Student: A phenylalanine sits in a loop among the helices of this site on our target, an enoyl-CoA hydratase/isomerase family protein from Bacteroidota.

The target sequence is: MTTYQDILFSQEAGVAKVTLNRPSVLNALSPNLIAELADVARKVSLDESIKLFVVTGAGRAWSAGVDLKALNESIEGGHFSNFEVMEMGAAFILTLQAMPQVTIAQVNGHCYTGATELMLAFDLVYAADEAQIGDTHTKWGIAPKWGMTQRLQQKIGLMKAMELSFTAQPVSGKEAERIGLVNKSVPLSDLETTVNQVVEKIKGNSAQTIAAMKNMYYFGAEHGLHRGLEYEWQADFKITDREEFLRNFEKNK

The starting 84-residue minibinder is: MIKEIIREYERQRAELFRKDFNKTKALLRELRSLKQSLDPHSEESERKYEELKRELEKLADEFSEALEELAEEFRRKLEEARRR

Backbone model:
């Protein structure tokens, strides 16, 4: 963990926090940064002491998207192929959705293209009003590989999704909230406090029940209402902290 | 020479990430599949889940150790090159 070059990692009081840390290049997603994200997400997913996983960016951006210069240099140097980089990003996304922890994107600023695809895979997204969030695939002639055409339309509807992608024009954090792209937008100066308040509310609830519900939400989203209802009815999730929360309920009556 | 030392370090580091990722990606997919099964708490499923978690944890620890050793070797090579 201490050998990461392009991200910062810390954990405290059941919260793991990653800071994307290439601020001089707007946290562009280098092959190394993507590999480090895949590794840290795996480690977080396996740590039962962690209840929340929060990702933010250093400086004025969340992330400007894939670092095409670093990608080309990696390919030419024989480090990572384009395919391997795309696989690692896909594994990060898969891990975000499968992990029992609640995942939060704290979008502190600019968030473009591949970074928007990562953002769309988080359970919850809170943005700065000042953020610019967009999809520039069509501006650069690059086809998406991390679910832009699928998750974007699930969040904001087909026609608005196509408009964002076809025009390659970003929306502000405020507009992102209005169209359902993010959960809530606040001034940048309030963003960390807002996310911390959400984190504390989630920590006050049954982590095992939250993990079960997260799994059921994603199952239903993938398989449809009928299959989702069957899954919800038949699945026998292990929830062993029930008595603790029943005592809390009696105390608050 | 320093340039060659840096280039070799970055190549070896990338190779460690590649090897670790290739070992773990199928296990992560299996873990997700078990969590989405209609009987995730059968005795067999729970045993398999714990086996996959332990294997992933072991690989993560081995990978972290290998990265630290490589970084230490790199620092030593840089210091030697600067003394010449």

Tutor: Every structure and binding effect we discuss is computed, and none is measured.

Student: In your view, is the binder mutation F21K a gain or a loss?

Tutor: A large predicted loss, so the starting design stays. F21, in the binder's first helix, rests against target E87, M88 and A91. Lysine forms a salt bridge with E87 and touches E84 and M88, but loses A91. A charge pair apparently cannot replace the ring's broad nonpolar surface.

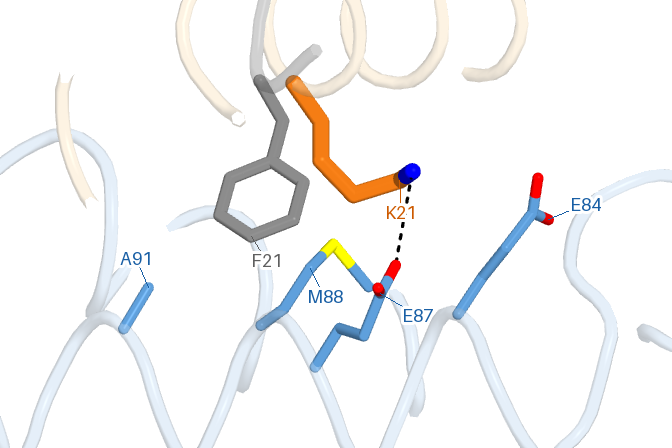
F21K, with the old side chain gray, the new one orange, and target E84, E87, M88 and A91 blue. Each close-up shows one of several predicted models, with close polar atoms joined by dashes; the discussion ignores those that don't recur across predictions.

Student: How does a design with R11Y, F21V and Q36M compare with the start?

Tutor: It is predicted to underperform and is dropped. Along the first helix, Y11 settles against target H79 and M36 against target Y218 and F219, where the old residues made only glancing contacts. Valine, though, keeps only M88 of F21's partners. That may outweigh the gains, but the effects cannot be separated.

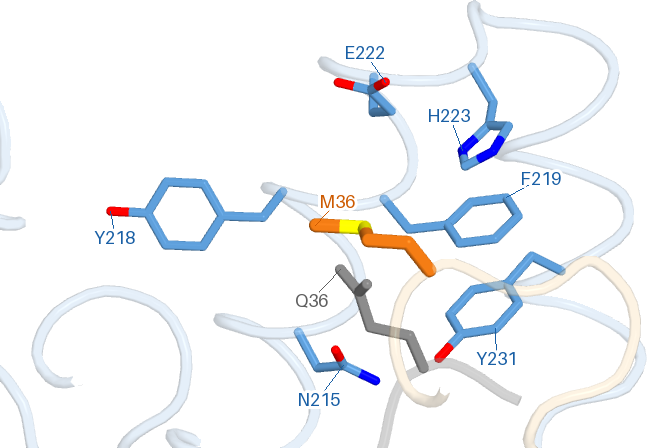
Q36M beside target N215, Y218, F219 and Y231.

Student: True or false: with L28R, the binder holds the target less well.

Tutor: False; it is predicted to bind better and becomes the best design so far. L28, in the first helix, only grazes target R42 and T95. Arginine lies against R42 and hydrogen-bonds to the backbone of target A38. Its reach seems worth the cost of bringing two positive charges together.

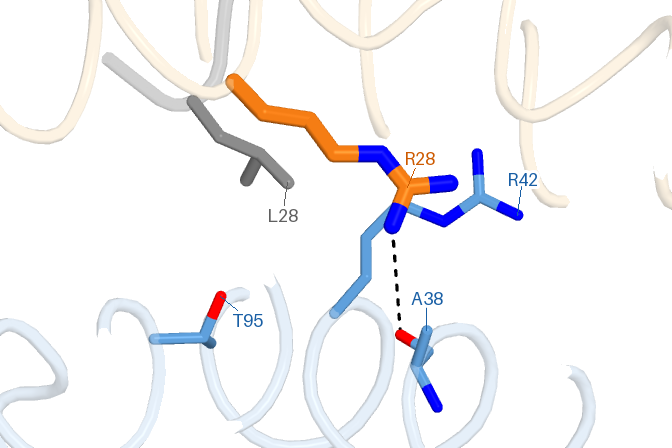
L28R beside target A38, R42 and T95.

Student: Does adding S64D compromise binding?

Tutor: No, the prediction is about level, and serine stays. In the second helix, S64 hydrogen-bonds to target T2 and K43. Aspartate makes a salt bridge with K43 but sits near the target's acidic D39, so attraction and repulsion may cancel.

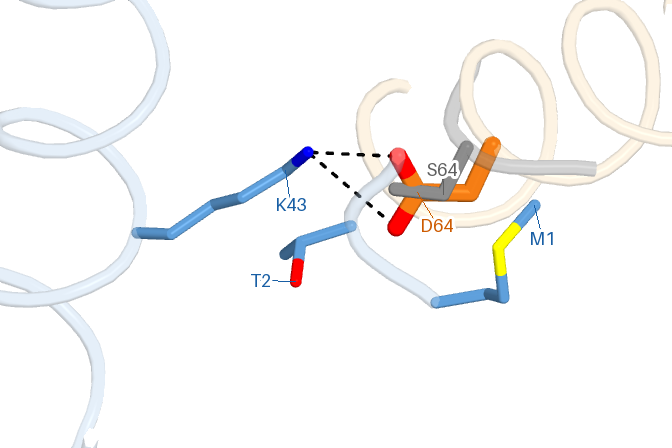
S64D beside target M1, T2 and K43.

Student: Are F17R, R28Y and L56I together a gain or a loss?

Tutor: A large computed loss. Before the change, binder F17 in the first helix lies against target A35, E36 and F80, binder R28 bonds to the target backbone, and binder L56 in the second helix brushes target L46. The new design cannot be placed reliably, so no contacts show which mutation is responsible.

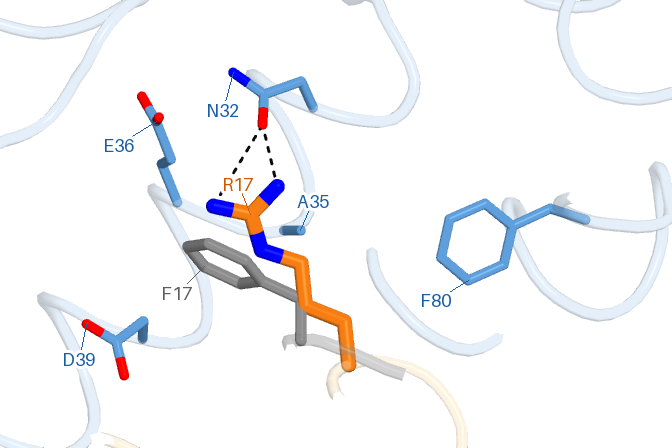
F17R with target A35, E36 and F80.

Student: Evaluate Y9L, F17H and S64E against the best design so far.

Tutor: That design is expected to fall far short. Binder position 9 loses its faint touch on target Q5, and H17 keeps target A35 but loses E36 and F80. Binder E64 trades serine's hydrogen bonds for contact with target M1 and a salt bridge to K43. The smaller, more polar ring at 17 is a plausible cause, though it is not tested alone.

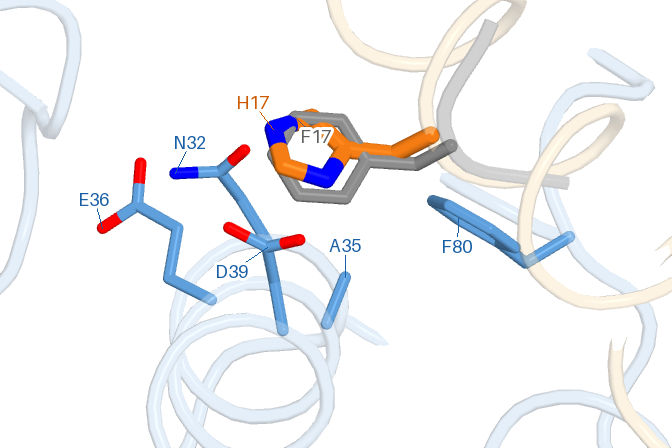
F17H beside target A35, E36 and F80.

Student: True or false: F63Y weakens binding.

Tutor: True, and the predicted drop is large. Either ring, on the second helix, rests against target D39. Elsewhere, binder R28 loses its bond to target A38, and binder F17 shifts from target E36 to M88. The added hydroxyl may fit poorly and nudge the whole binder.

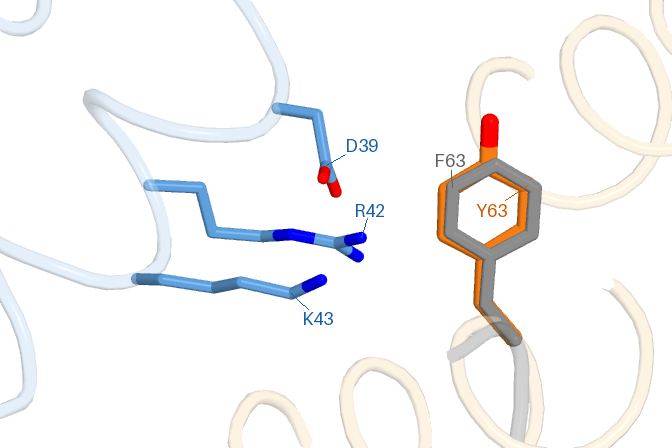
F63Y beside target D39, R42 and K43.

Student: Do R32Y, Q36H and H41T compromise binding?

Tutor: No, they are a predicted improvement, and all three join L28R in the best design so far. In the first helix, Y32 covers target L94 and A98 as arginine did, while position 36 still only skims the target. In the binder's loop, T41 keeps contact with target D236 but loses the hydrogen bond to its backbone. An aromatic ring may suit the nonpolar L94 and A98 better than a charged group, but no single mutation can take the credit.

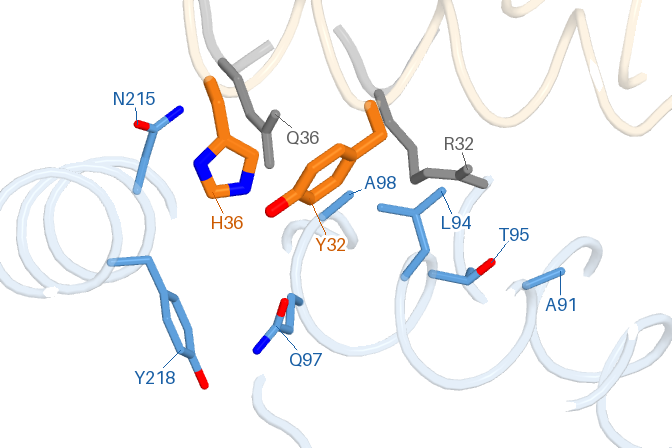
R32Y and Q36H beside target L94, Q97, A98, N215 and Y218.

Student: Is combining R18K, F21H and E68D a gain or a loss?

Tutor: A modelled loss. Binder K18 gives up arginine's salt bridge with target E84 and bonds to the backbone of target H79. Binder H21 hydrogen-bonds to target E87 but loses A91, and D68, in the second helix, just reaches target T3. Either the lost bridge or the more polar ring could be the cost.

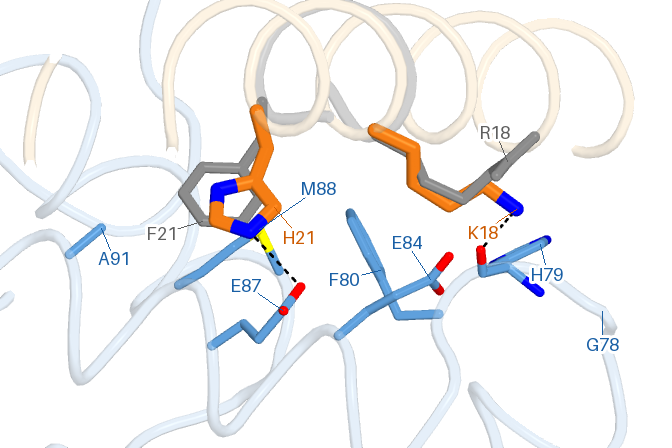
R18K and F21H beside target H79, E84, E87, M88 and A91.

Student: How does F21N alone compare with the best design so far?

Tutor: It is predicted to do far worse. Asparagine keeps target M88 but lets go of E87 and A91. It is probably too small and polar to cover the patch that phenylalanine spans.

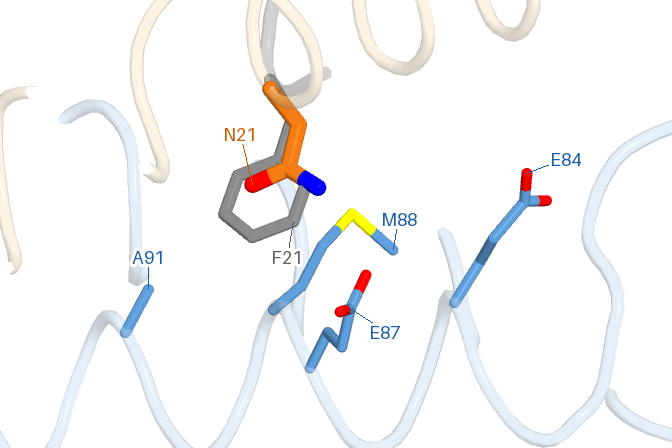
F21N beside target E87, M88 and A91.

Student: True or false: L38P makes the binder bind less well.

Tutor: False; predicted binding is about the same, and leucine stays. Either residue only brushes target Y231. Proline's restricted backbone is probably tolerated because this position lies in the binder's loop.

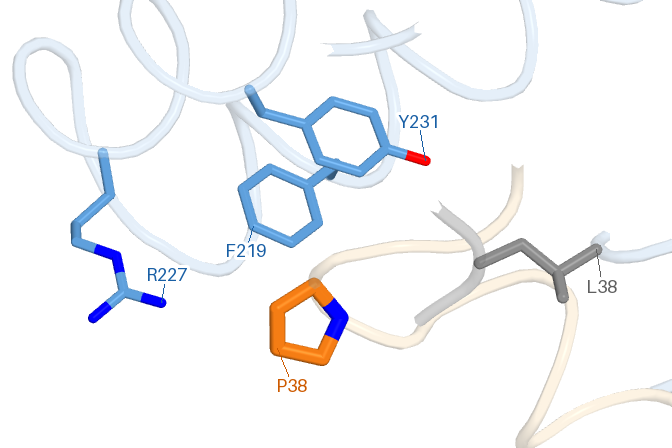
L38P near target F219, R227 and Y231, with the old binder laid onto the new pose.

Student: Does N22Q compromise binding?

Tutor: No, it roughly matches the best design so far in the prediction, and is not kept. Both amides hydrogen-bond from the first helix to target E84, so the extra length seems to matter little.

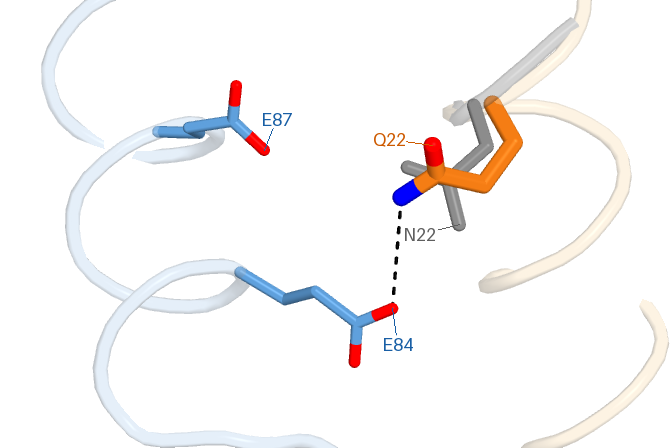
N22Q beside target E84 and E87.

Student: Would you call F21H with P40S and E46K a gain or a loss?

Tutor: A predicted loss. Binder H21 again bonds to target E87 and loses A91. In the loop, serine gives up proline's contact with target F237. In the second helix, reversing the charge at 46 moves its salt bridge from target K238 to D236. Lost nonpolar contact at 21 or 40 may explain the result.

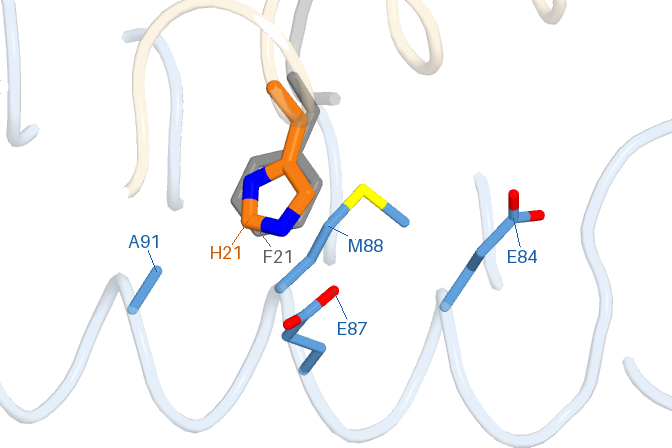
F21H beside target E87, M88 and A91.

Student: Evaluate a design with E15Q, A60Q and F63L.

Tutor: It is expected to underperform the best design so far. Binder Q15 gains a hydrogen bond to the backbone of target G78, and binder Q60 reaches target R42 as well as K43. But L63 only grazes target D39, where phenylalanine rested, and binder S64 loses its bond to K43. The second helix may sit less well despite the new contacts.

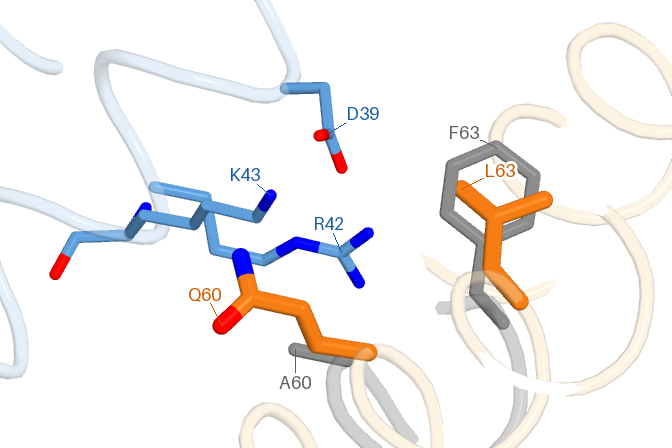
A60Q and F63L beside target D39, R42 and K43.

Student: True or false: T24V weakens binding.

Tutor: True, by a wide predicted margin. T24, in the first helix, makes only light contact with target R42, and the valine design has no dependable placement. The mutation swaps a hydroxyl for a methyl, so polarity may matter, but the contacts do not explain so large an effect.

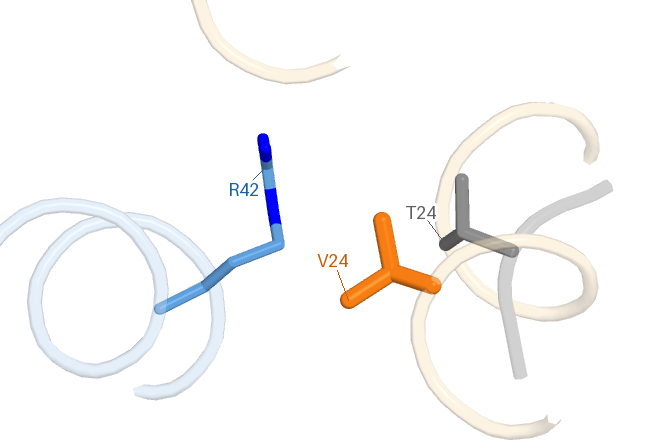
T24V with target R42.

Student: Do F17N, F21V and H36M compromise binding?

Tutor: Yes, severely, in the prediction. They replace both phenylalanines that the first helix lays on the target, along with a histidine that skims target A98 and its surroundings. Losing the rings is a likely cause, but no trustworthy complex emerges to confirm it.

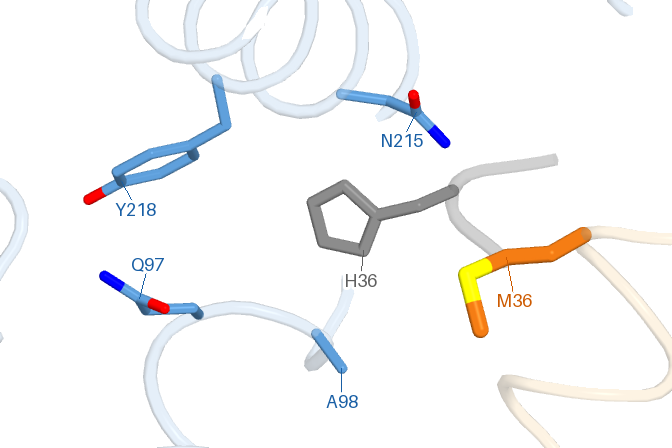
H36M near target Q97, A98, N215 and Y218, with the variant laid onto the earlier design's pose.

Student: Are R11Q, K35E and E46D a gain or a loss?

Tutor: A computed loss. Binder position 11 still hardly meets target H79. Binder E35 touches target A98 and keeps the bond from its own backbone to target N215. The shorter D46 loses glutamate's salt bridge with target K238, which may be the cost, though the charge reversal at 35 could contribute.

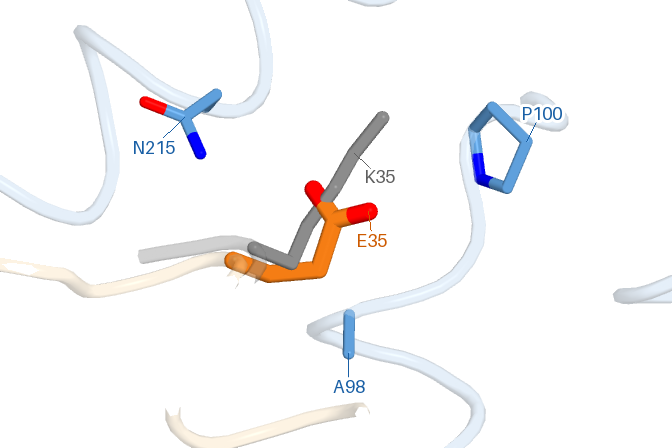
K35E beside target A98, P100 and N215.

Student: Which design is best overall?

Tutor: The one carrying L28R, R32Y, Q36H and H41T. It is predicted to bind better than the start, with a confidently modelled interface.

Its sequence is: MIKEIIREYERQRAELFRKDFNKTKALRRELYSLKHSLDPTSEESERKYEELKRELEKLADEFSEALEELAEEFRRKLEEARRR

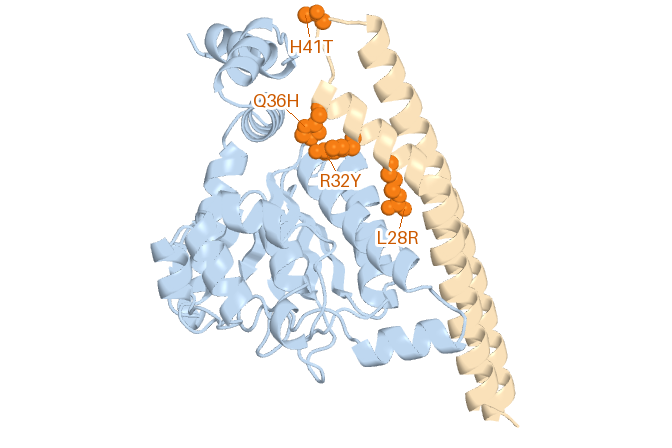
The whole final complex, with the target pale blue, the binder pale orange, and side chains that differ from the start as orange spheres.

Student: What does this target want from a binder?

Tutor: The predictions favor phenylalanine at binder position 21, across target E87, M88 and A91, and at 63, against target D39. They also favor it at 17, against target A35, E36 and F80, though that evidence comes only from combined mutations. Arginine at 28 reaches the target backbone at A38, and tyrosine at 32 covers target L94 and A98, favored as a set with binder H36 and T41. Around these, the best design keeps salt bridges from binder R13, R18, D20, K25, E46 and K53 to target E36, E84, R42, E87, K238 and E48, respectively.

Binder positions 22, 38 and 64 each tolerate the single mutation tried there. The predictions argue against smaller or more polar residues at 17 and 21, tyrosine at 63 and valine at 24, and against giving up aromatic packing for a new salt bridge or hydrogen bond.